User: How does an antibody grip a surface where lysines and arginines, charged at the tip but greasy along the stem, lie among valines, prolines and a tyrosine? That is the problem posed by this Cro/CI family transcriptional regulator.

The target sequence is: MAPNSLGEIIKKIRVPVVAKACGCSPRAIYKWIANGSLPRTDYTDETNYAEKIALASGGQFTAAQIREVSKPKAA

The starting antibody Fv is: VH: EVQLVESGGVVVQPGGSLRLSCAASGFILRGSVTSWVRQAPGKGLEWVSLINFGGNEKYYADSVKGRFTISRDNSKNSLYLQMSSLRAEDTALYYCASVRFEFTSDGNEIKMVWGKGTTVTVSS VL: DIQMTQSPSSLSASVGDRVTITCQASQVIYELLNWYQQKPGKAPKLLIYDATTLQTGVPSRFSGSGSGTDFTFTISSLQPEDIATYYCQQDMGEPITFGPGTKVDIK

Folding the sequences together gives this model.
């Protein structure tokens, strides 16, 4: 039930699917996979990528779950 | 038992139209990414179209864009491919394929199901 | 579009032989590559995803390696039931594309 990483979620949905759902290039989506996090703008509510990924998942994951598994750590 | 069954493949003239169906049993299509993949006689596999889990995003190969439309009817647990302006190069066995996710104690698991295919022949 | 090539186009080998198939992408696809088996008259079956991860229920004699643009699929000890055509498939970009396939036969 609980995903282990943002990368696992994105790969299950398929990179091209997430890219189109978010309006981003596949390379940008792969950066999220590699970083294990969404862009900072998604945590400041400037973008809504987590909501778009949640919708693309058919509701298998919530936006909150997606942000939580991908939340960047404070440096 | 988990199954996908395609139907609707027939011989059709160039320029014609045809609707393919894919009925799922043993699982709910709404929770899966579903696709059409075709294979021309004696040739390799070609991805045709995909509809995401939510049904709000639809994707097409360039060779069929503008001519084919994928759709899913959740009440009938079925996937469709509406084809128009058919060409000889669309002649193929058309497969329906579905991916669903299962979470286990060992991690995530991907389950993929393919139908047996339905044959479309575009011929004068 | 990301074009996929495979080598060889066909091969014949004896039971117990090690079989190696290669796949190349025209652009970087990282590890986003899958391998499928298609037995004559049957639908394709996913064997390996993300270049190296063996799908559940797939025998351990199958393996994959590589990343970037160059990928290898290996059958460590060919069995009679492995007669099939094997396809690689990239999952990085739209349109999703397959390699042309490699036909594997038993001598």

Model: Carboxylates can pair with those charges, while hydrophobic side chains can cover the stems and the nonpolar patches between them. All structures and binding effects here are computed, not measured in a laboratory. Numbering runs sequentially along each chain, and each variant is built on and compared with the working design, the best one so far.

User: Is binding predicted to be enhanced by light-chain Y30S+M92Q?

Model: No, greatly diminished, so the starting design stays. Light-chain Y30 in CDR-L1 hydrogen-bonds to target R27 and lies against target Y30, while M92 in CDR-L3 rests on target P26. The variant cannot be placed reliably, perhaps because polar replacements leave this patch without hydrophobic cover.

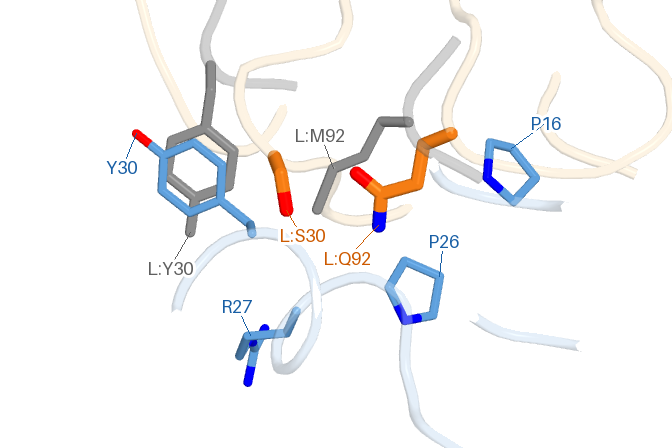
Light-chain Y30S+M92Q near target P26, R27 and Y30, with old side chains gray, new ones orange and target residues blue. Only one of the repeated predictions is pictured each time, with dashes for its possible hydrogen bonds; a bond that most other predictions lack is treated as absent in the text.

User: What's the predicted effect of light-chain D50E+M92F?

Model: Positive, and both substitutions enter the working design. In CDR-L2, E50 keeps aspartate's salt bridge to target K11, though not its packing. F92 retains target P26 and also reaches R27. An aromatic face suits a proline ring and an arginine stem, which may explain the gain, but neither substitution is tested alone.

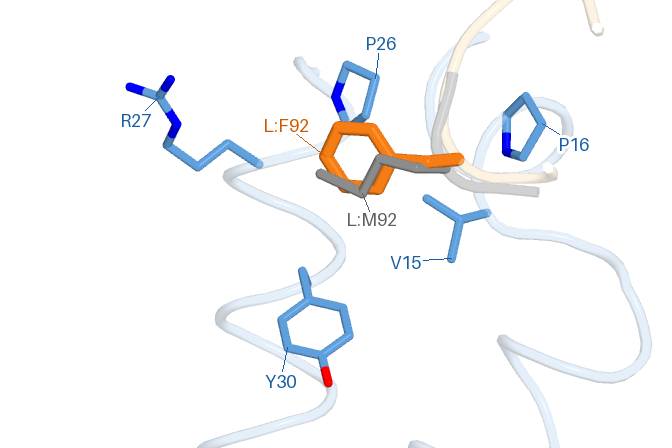
Light-chain M92F beside target P26 and R27.

User: If we make heavy-chain G31L+N108S, do we lose predicted affinity?

Model: No, it is roughly kept, and the working design stands. L31 gives CDR-H1 some packing on target Q60. In CDR-H3, S108 trades asparagine's hydrogen bond and packing with target K12 for a hydrogen bond to N4. Heavy-chain F103 leaves target P3, and light-chain E94 loses its salt bridge to target K20. Gains and losses seem to cancel.

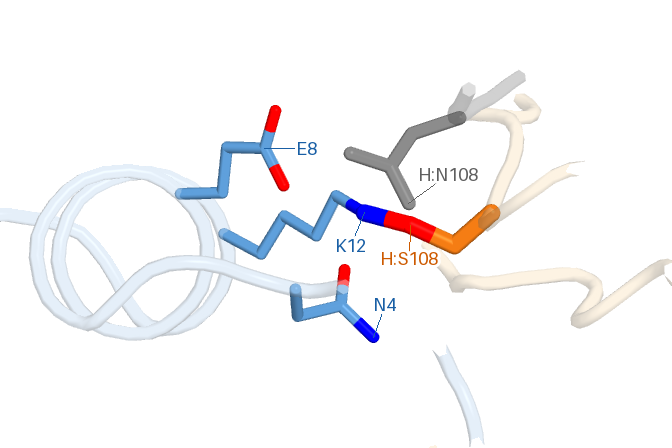
Heavy-chain N108S with target N4, E8 and K12.

User: Does light-chain D91R+F92L enhance binding in the model?

Model: No, it diminishes it severely, and no dependable pose emerges. Light-chain D91 in CDR-L3 packs against target R14 and forms a salt bridge with it, so arginine would set two positive charges together. Leucine also removes the ring covering target P26 and R27. The pair is dropped.

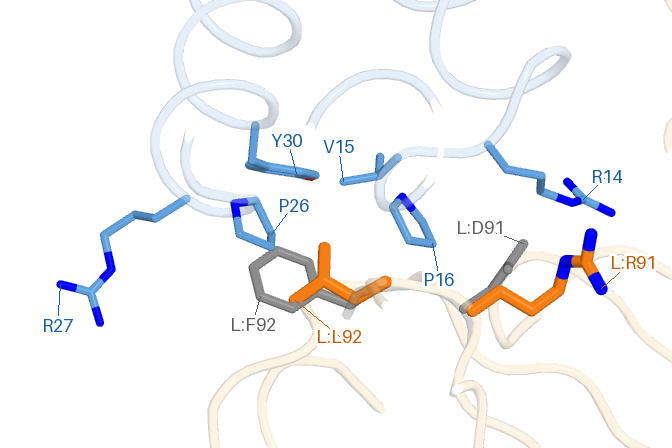
Light-chain D91R+F92L laid onto the earlier pose, near target R14, P26 and R27.

User: What is expected from heavy-chain T104H + light-chain D91F?

Model: Negative, strongly so, and the pair is discarded. Heavy-chain T104 in CDR-H3 only grazes target M1, whereas phenylalanine at light-chain 91 removes the charge partner of target R14. Again the complex cannot be modelled with confidence. Both replacements of D91 suggest that its acid matters, though each comes with a second substitution.

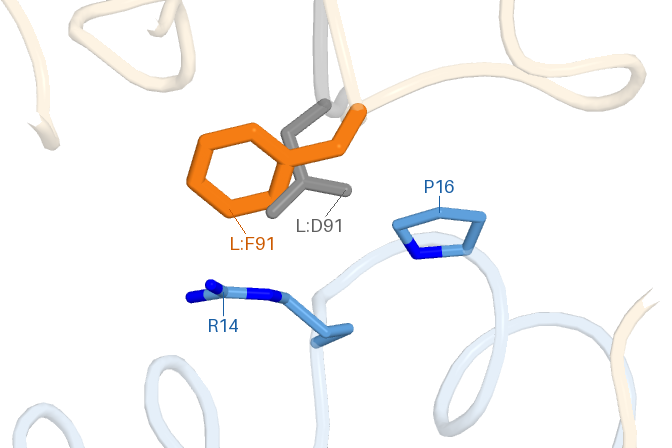
Light-chain D91F laid onto the earlier pose, beside target R14 and P16.

User: Do we lose predicted affinity with light-chain E31R+F92L?

Model: Yes, it falls, so neither is kept. Light-chain E31 in CDR-L1 pairs with target K11 and both hydrogen-bonds to and packs against target Y30. Arginine finds no stable partner, plausibly repelled by the lysine. L92 holds target P26 but lets go of R27, and light-chain L32 slips off target K11.

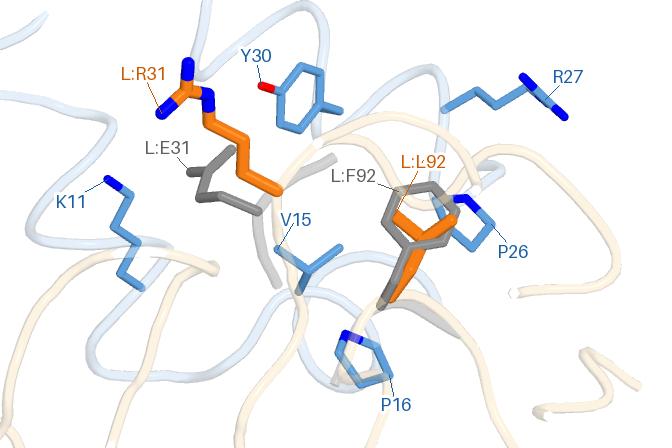
Light-chain E31R+F92L with target K11, P26, R27 and Y30.

User: Is modelled binding enhanced by light-chain Y30W+E94D?

Model: No, sharply diminished, and we keep the working design. Tryptophan still lies against target Y30, but the shorter acid at CDR-L3 position 94 switches its salt bridge from target K20 to R14. Heavy-chain E57, K58 and Y59 also lose contacts along target V17, K20 and A21. Glutamate's reach may help hold that helix against the antibody.

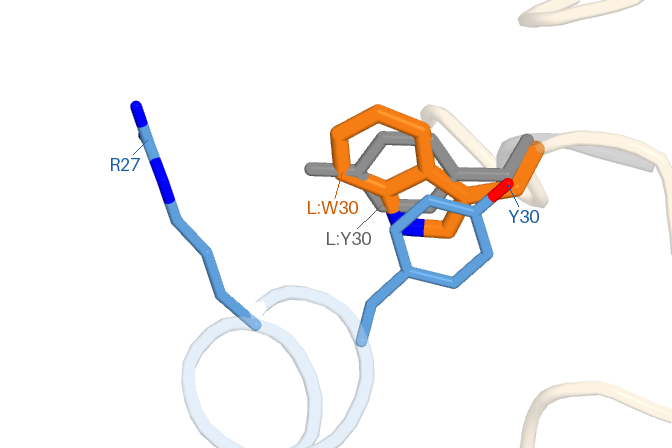
Light-chain Y30W next to target R27 and Y30.

User: What's the computed effect of heavy-chain F101I + light-chain L32F?

Model: Negative, so it is set aside. The antibody settles into a different pose. Heavy-chain 101 in CDR-H3 moves from target K12 to V17 and K20. Light-chain 32 in CDR-L1 keeps target V15 but exchanges K11 and Y30 for P16 and P26. Both positions stay hydrophobic, which suggests that shape matters too.

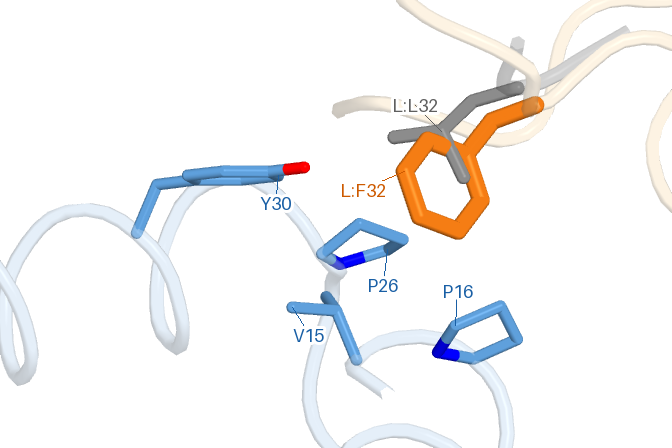
Light-chain L32F, with the old binder laid onto the new pose, near target V15, P16, P26 and Y30.

User: If we make heavy-chain N56V+F101D, is affinity expected to fall?

Model: Yes, steeply, with no trustworthy pose, and the working design is unchanged. Heavy-chain N56 in CDR-H2 only brushes target L55, while F101 packs on target K12. An acid near lysine sounds attractive, but aspartate probably cannot replace a ring covering the lysine's stem. Valine may share the blame.

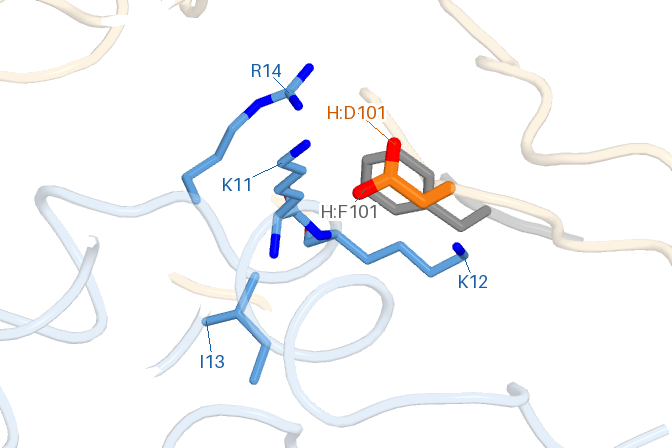
Heavy-chain F101D laid onto the earlier pose, near target K11, K12, I13 and R14.

User: Is predicted binding enhanced by heavy-chain Y59F+F101W?

Model: Yes, enhanced, and both are carried forward. In CDR-H2, F59 gives up tyrosine's hydrogen bond to the target V17 backbone but adds P16 to its packing on V17 and K20. W101 spans target K11 and K12 and makes a backbone hydrogen bond with K12, while heavy-chain E57 gains target V17. This broader cover seems to outweigh light-chain E31 losing its salt bridge to target K11 and light-chain L32 leaving target K11 and Y30.

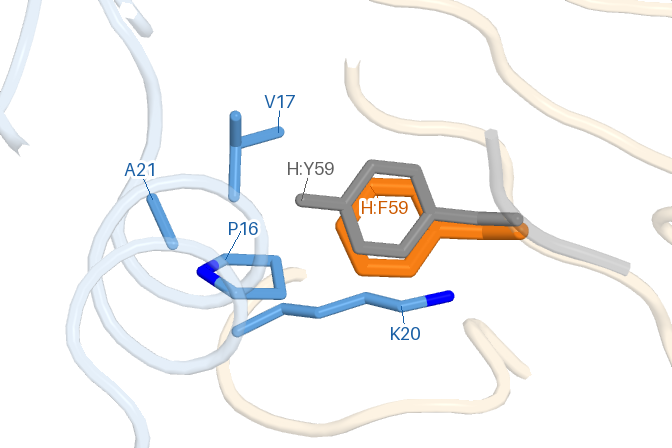
Heavy-chain Y59F against target P16, V17 and K20.

User: How does heavy-chain F59I + light-chain L32W affect predicted binding?

Model: Negatively, by a wide margin, so it goes no further. Heavy-chain F59 covers target P16, V17 and K20, and light-chain L32 touches target V15. The variant has no reliable pose. Branched isoleucine may fit the first patch poorly, or tryptophan may crowd the second.

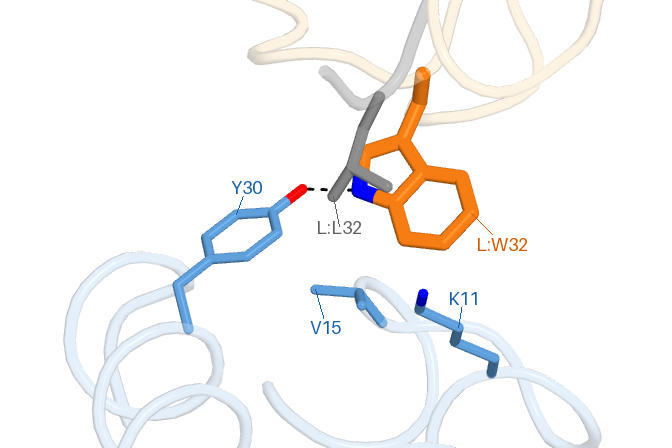
Light-chain L32W near target K11, V15 and Y30.

User: Would heavy-chain N56T+F103G cost us predicted affinity?

Model: No, it is about the same, and the working design stays. Glycine abandons the CDR-H3 ring's packing on target P3, E8 and K12, and heavy-chain W101 leaves target K11. In apparent compensation, T56 settles onto target L55, heavy-chain N52 reaches target V17, and heavy-chain N108 engages target K12.

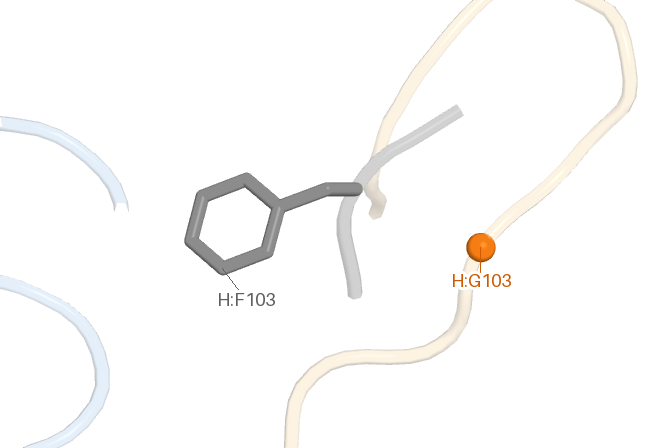
Heavy-chain F103G, with the old binder laid onto the new pose and no target residue close enough to be drawn.

User: Is binding expected to be enhanced by light-chain Y30L+F92M?

Model: No, it is much diminished, and both aromatics stay. Leucine still touches target Y30, and methionine keeps target P26 while losing R27. Those modest contact changes do not explain so large a drop, though flat rings may simply fit this patch more closely.

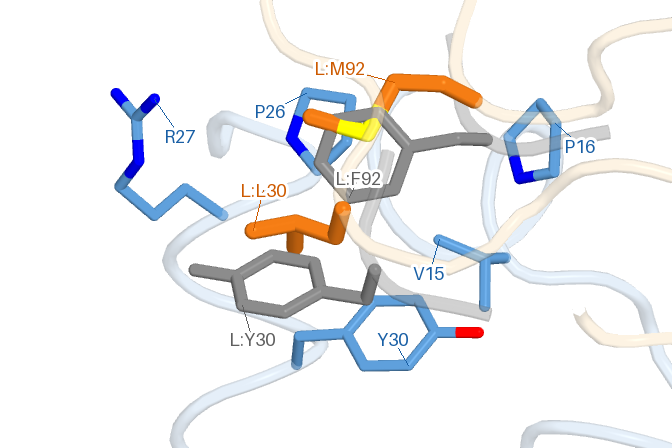
Light-chain Y30L+F92M facing target P26, R27 and Y30.

User: What's the modelled effect of heavy-chain N56V + light-chain E31T?

Model: Negative, heavily, so neither is adopted. Valine loses even asparagine's faint touch on target L55 and A56. Threonine gives up glutamate's hydrogen bond and most of its packing with target Y30, although light-chain L32 regains that ring. The lost carboxylate is a plausible cause, but valine's share is unknown.

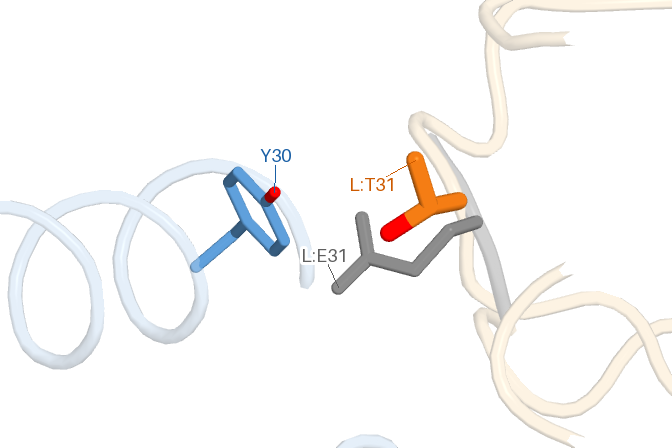
Light-chain E31T beside target Y30.

User: If we make heavy-chain F59M + light-chain E31D, do we lose predicted affinity?

Model: No, we gain it, and this becomes the working design. Methionine covers target P16, V17 and K20 as phenylalanine does, and aspartate preserves the hydrogen bond and packing with target Y30. The benefit may come from neighbors settling in: heavy-chain N56 now packs on target L55, light-chain L32 on target Y30 and light-chain E94 on target K20, although heavy-chain K58 loses its backbone hydrogen bond to that lysine.

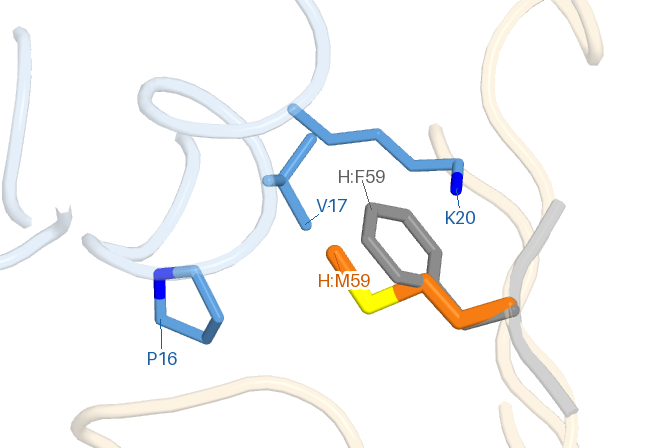
Heavy-chain F59M against target P16, V17 and K20.

User: Does heavy-chain F53K+N108Y enhance computed binding?

Model: No, it is drastically diminished, without a credible pose, and the pair is left behind. Heavy-chain F53 in CDR-H2 nestles against target K12, I13 and S57, where lysine would bring a positive charge to a greasy spot beside another. N108 only skims target E8 and K11, but a bulky tyrosine there could also interfere.

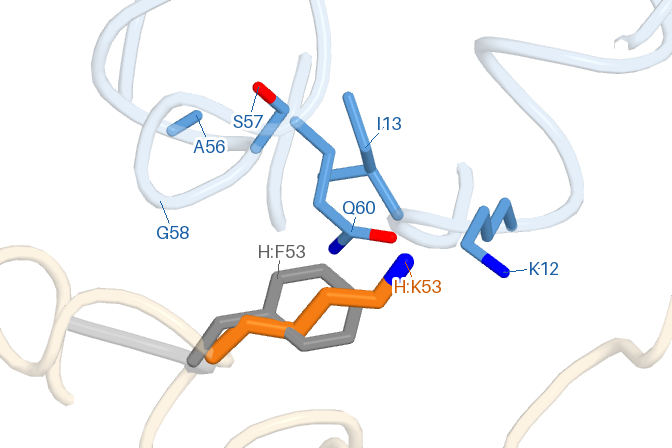
Heavy-chain F53K laid onto the earlier pose, near target K12, I13 and S57.

User: What is predicted for heavy-chain E57D + light-chain E50D?

Model: Negative, so both glutamates stay. In CDR-H2, D57 keeps target A21 but loses V17. Light-chain D50 retains the salt bridge to target K11 without the packing. Heavy-chain N52 and W101 lose hydrogen bonds to target A56 and K12, and light-chain E94 stops packing on target K20. Since charge is unchanged, length probably matters at one or both positions.

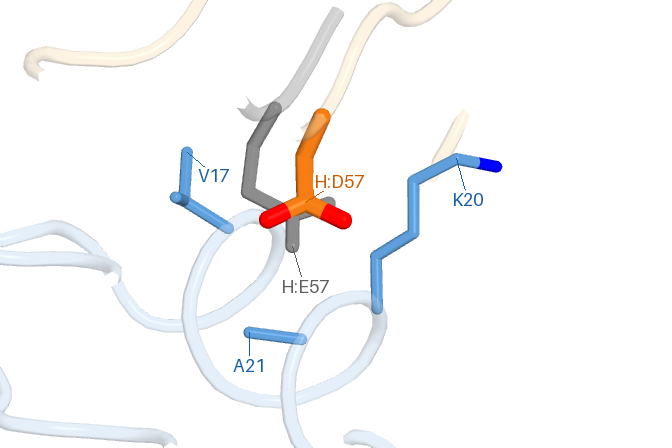
Heavy-chain E57D near target V17, K20 and A21.

User: Do we lose modelled affinity with heavy-chain N52T+N56S?

Model: Yes, it falls, and both CDR-H2 asparagines remain. T52 trades a hydrogen bond to the target A56 backbone for packing on V17. S56 keeps target L55 and adds a hydrogen bond to its backbone, while light-chain Y30 gains one to target R27. The contacts offer no clear explanation, unless the bond to A56 is especially valuable.

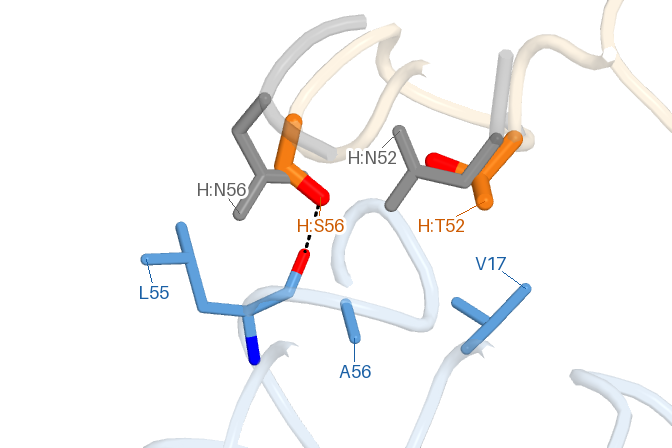
Heavy-chain N52T+N56S with target V17, L55 and A56.

User: Which design comes out best overall?

Model: The one carrying heavy-chain Y59M+F101W and light-chain E31D+D50E+M92F. It is predicted to bind far better than the start, with a confidently modelled interface.

Its sequence is: VH: EVQLVESGGVVVQPGGSLRLSCAASGFILRGSVTSWVRQAPGKGLEWVSLINFGGNEKMYADSVKGRFTISRDNSKNSLYLQMSSLRAEDTALYYCASVRWEFTSDGNEIKMVWGKGTTVTVSS VL: DIQMTQSPSSLSASVGDRVTITCQASQVIYDLLNWYQQKPGKAPKLLIYEATTLQTGVPSRFSGSGSGTDFTFTISSLQPEDIATYYCQQDFGEPITFGPGTKVDIK

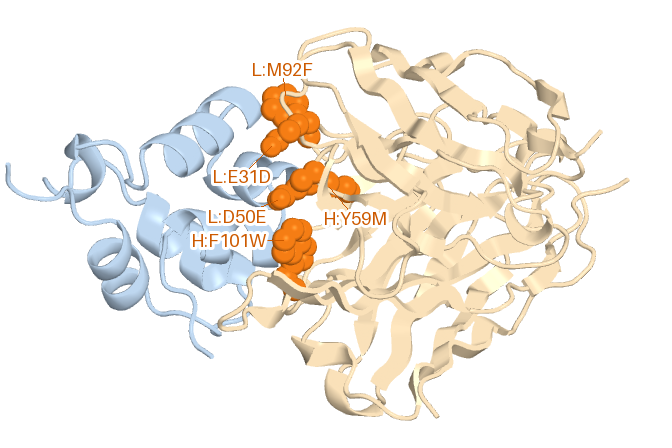
The whole final complex, with the target pale blue, the binder pale orange and side chains that differ from the start as orange spheres.

User: So what does this target want from a binder?

Model: The predictions favor light-chain acids facing its basic residues: E50 at target K11, D91 at R14 and E94 at K20. Light-chain 31 also suits an acid, hydrogen-bonded to target Y30. Beside these, they favor light-chain Y30 and F92 as aromatic cover for target P26, R27 and Y30, with the modestly sized light-chain L32 against target V15.

On the heavy chain, they favor the rings of F53 and W101 around target K11, K12 and I13, methionine or phenylalanine at 59 over target P16, V17 and K20, the long E57 across target V17 and A21, and N52 bonding to the target A56 backbone. Heavy-chain 31, 103 and 108 appear more tolerant.

Because the substitutions come in pairs, individual credit remains an inference. Still, the predictions argue against adding positive charge, removing the light-chain acids, shortening the glutamates at light-chain 50 and 94 or heavy-chain 57, enlarging light-chain 32, and putting small polar residues where rings cover the target.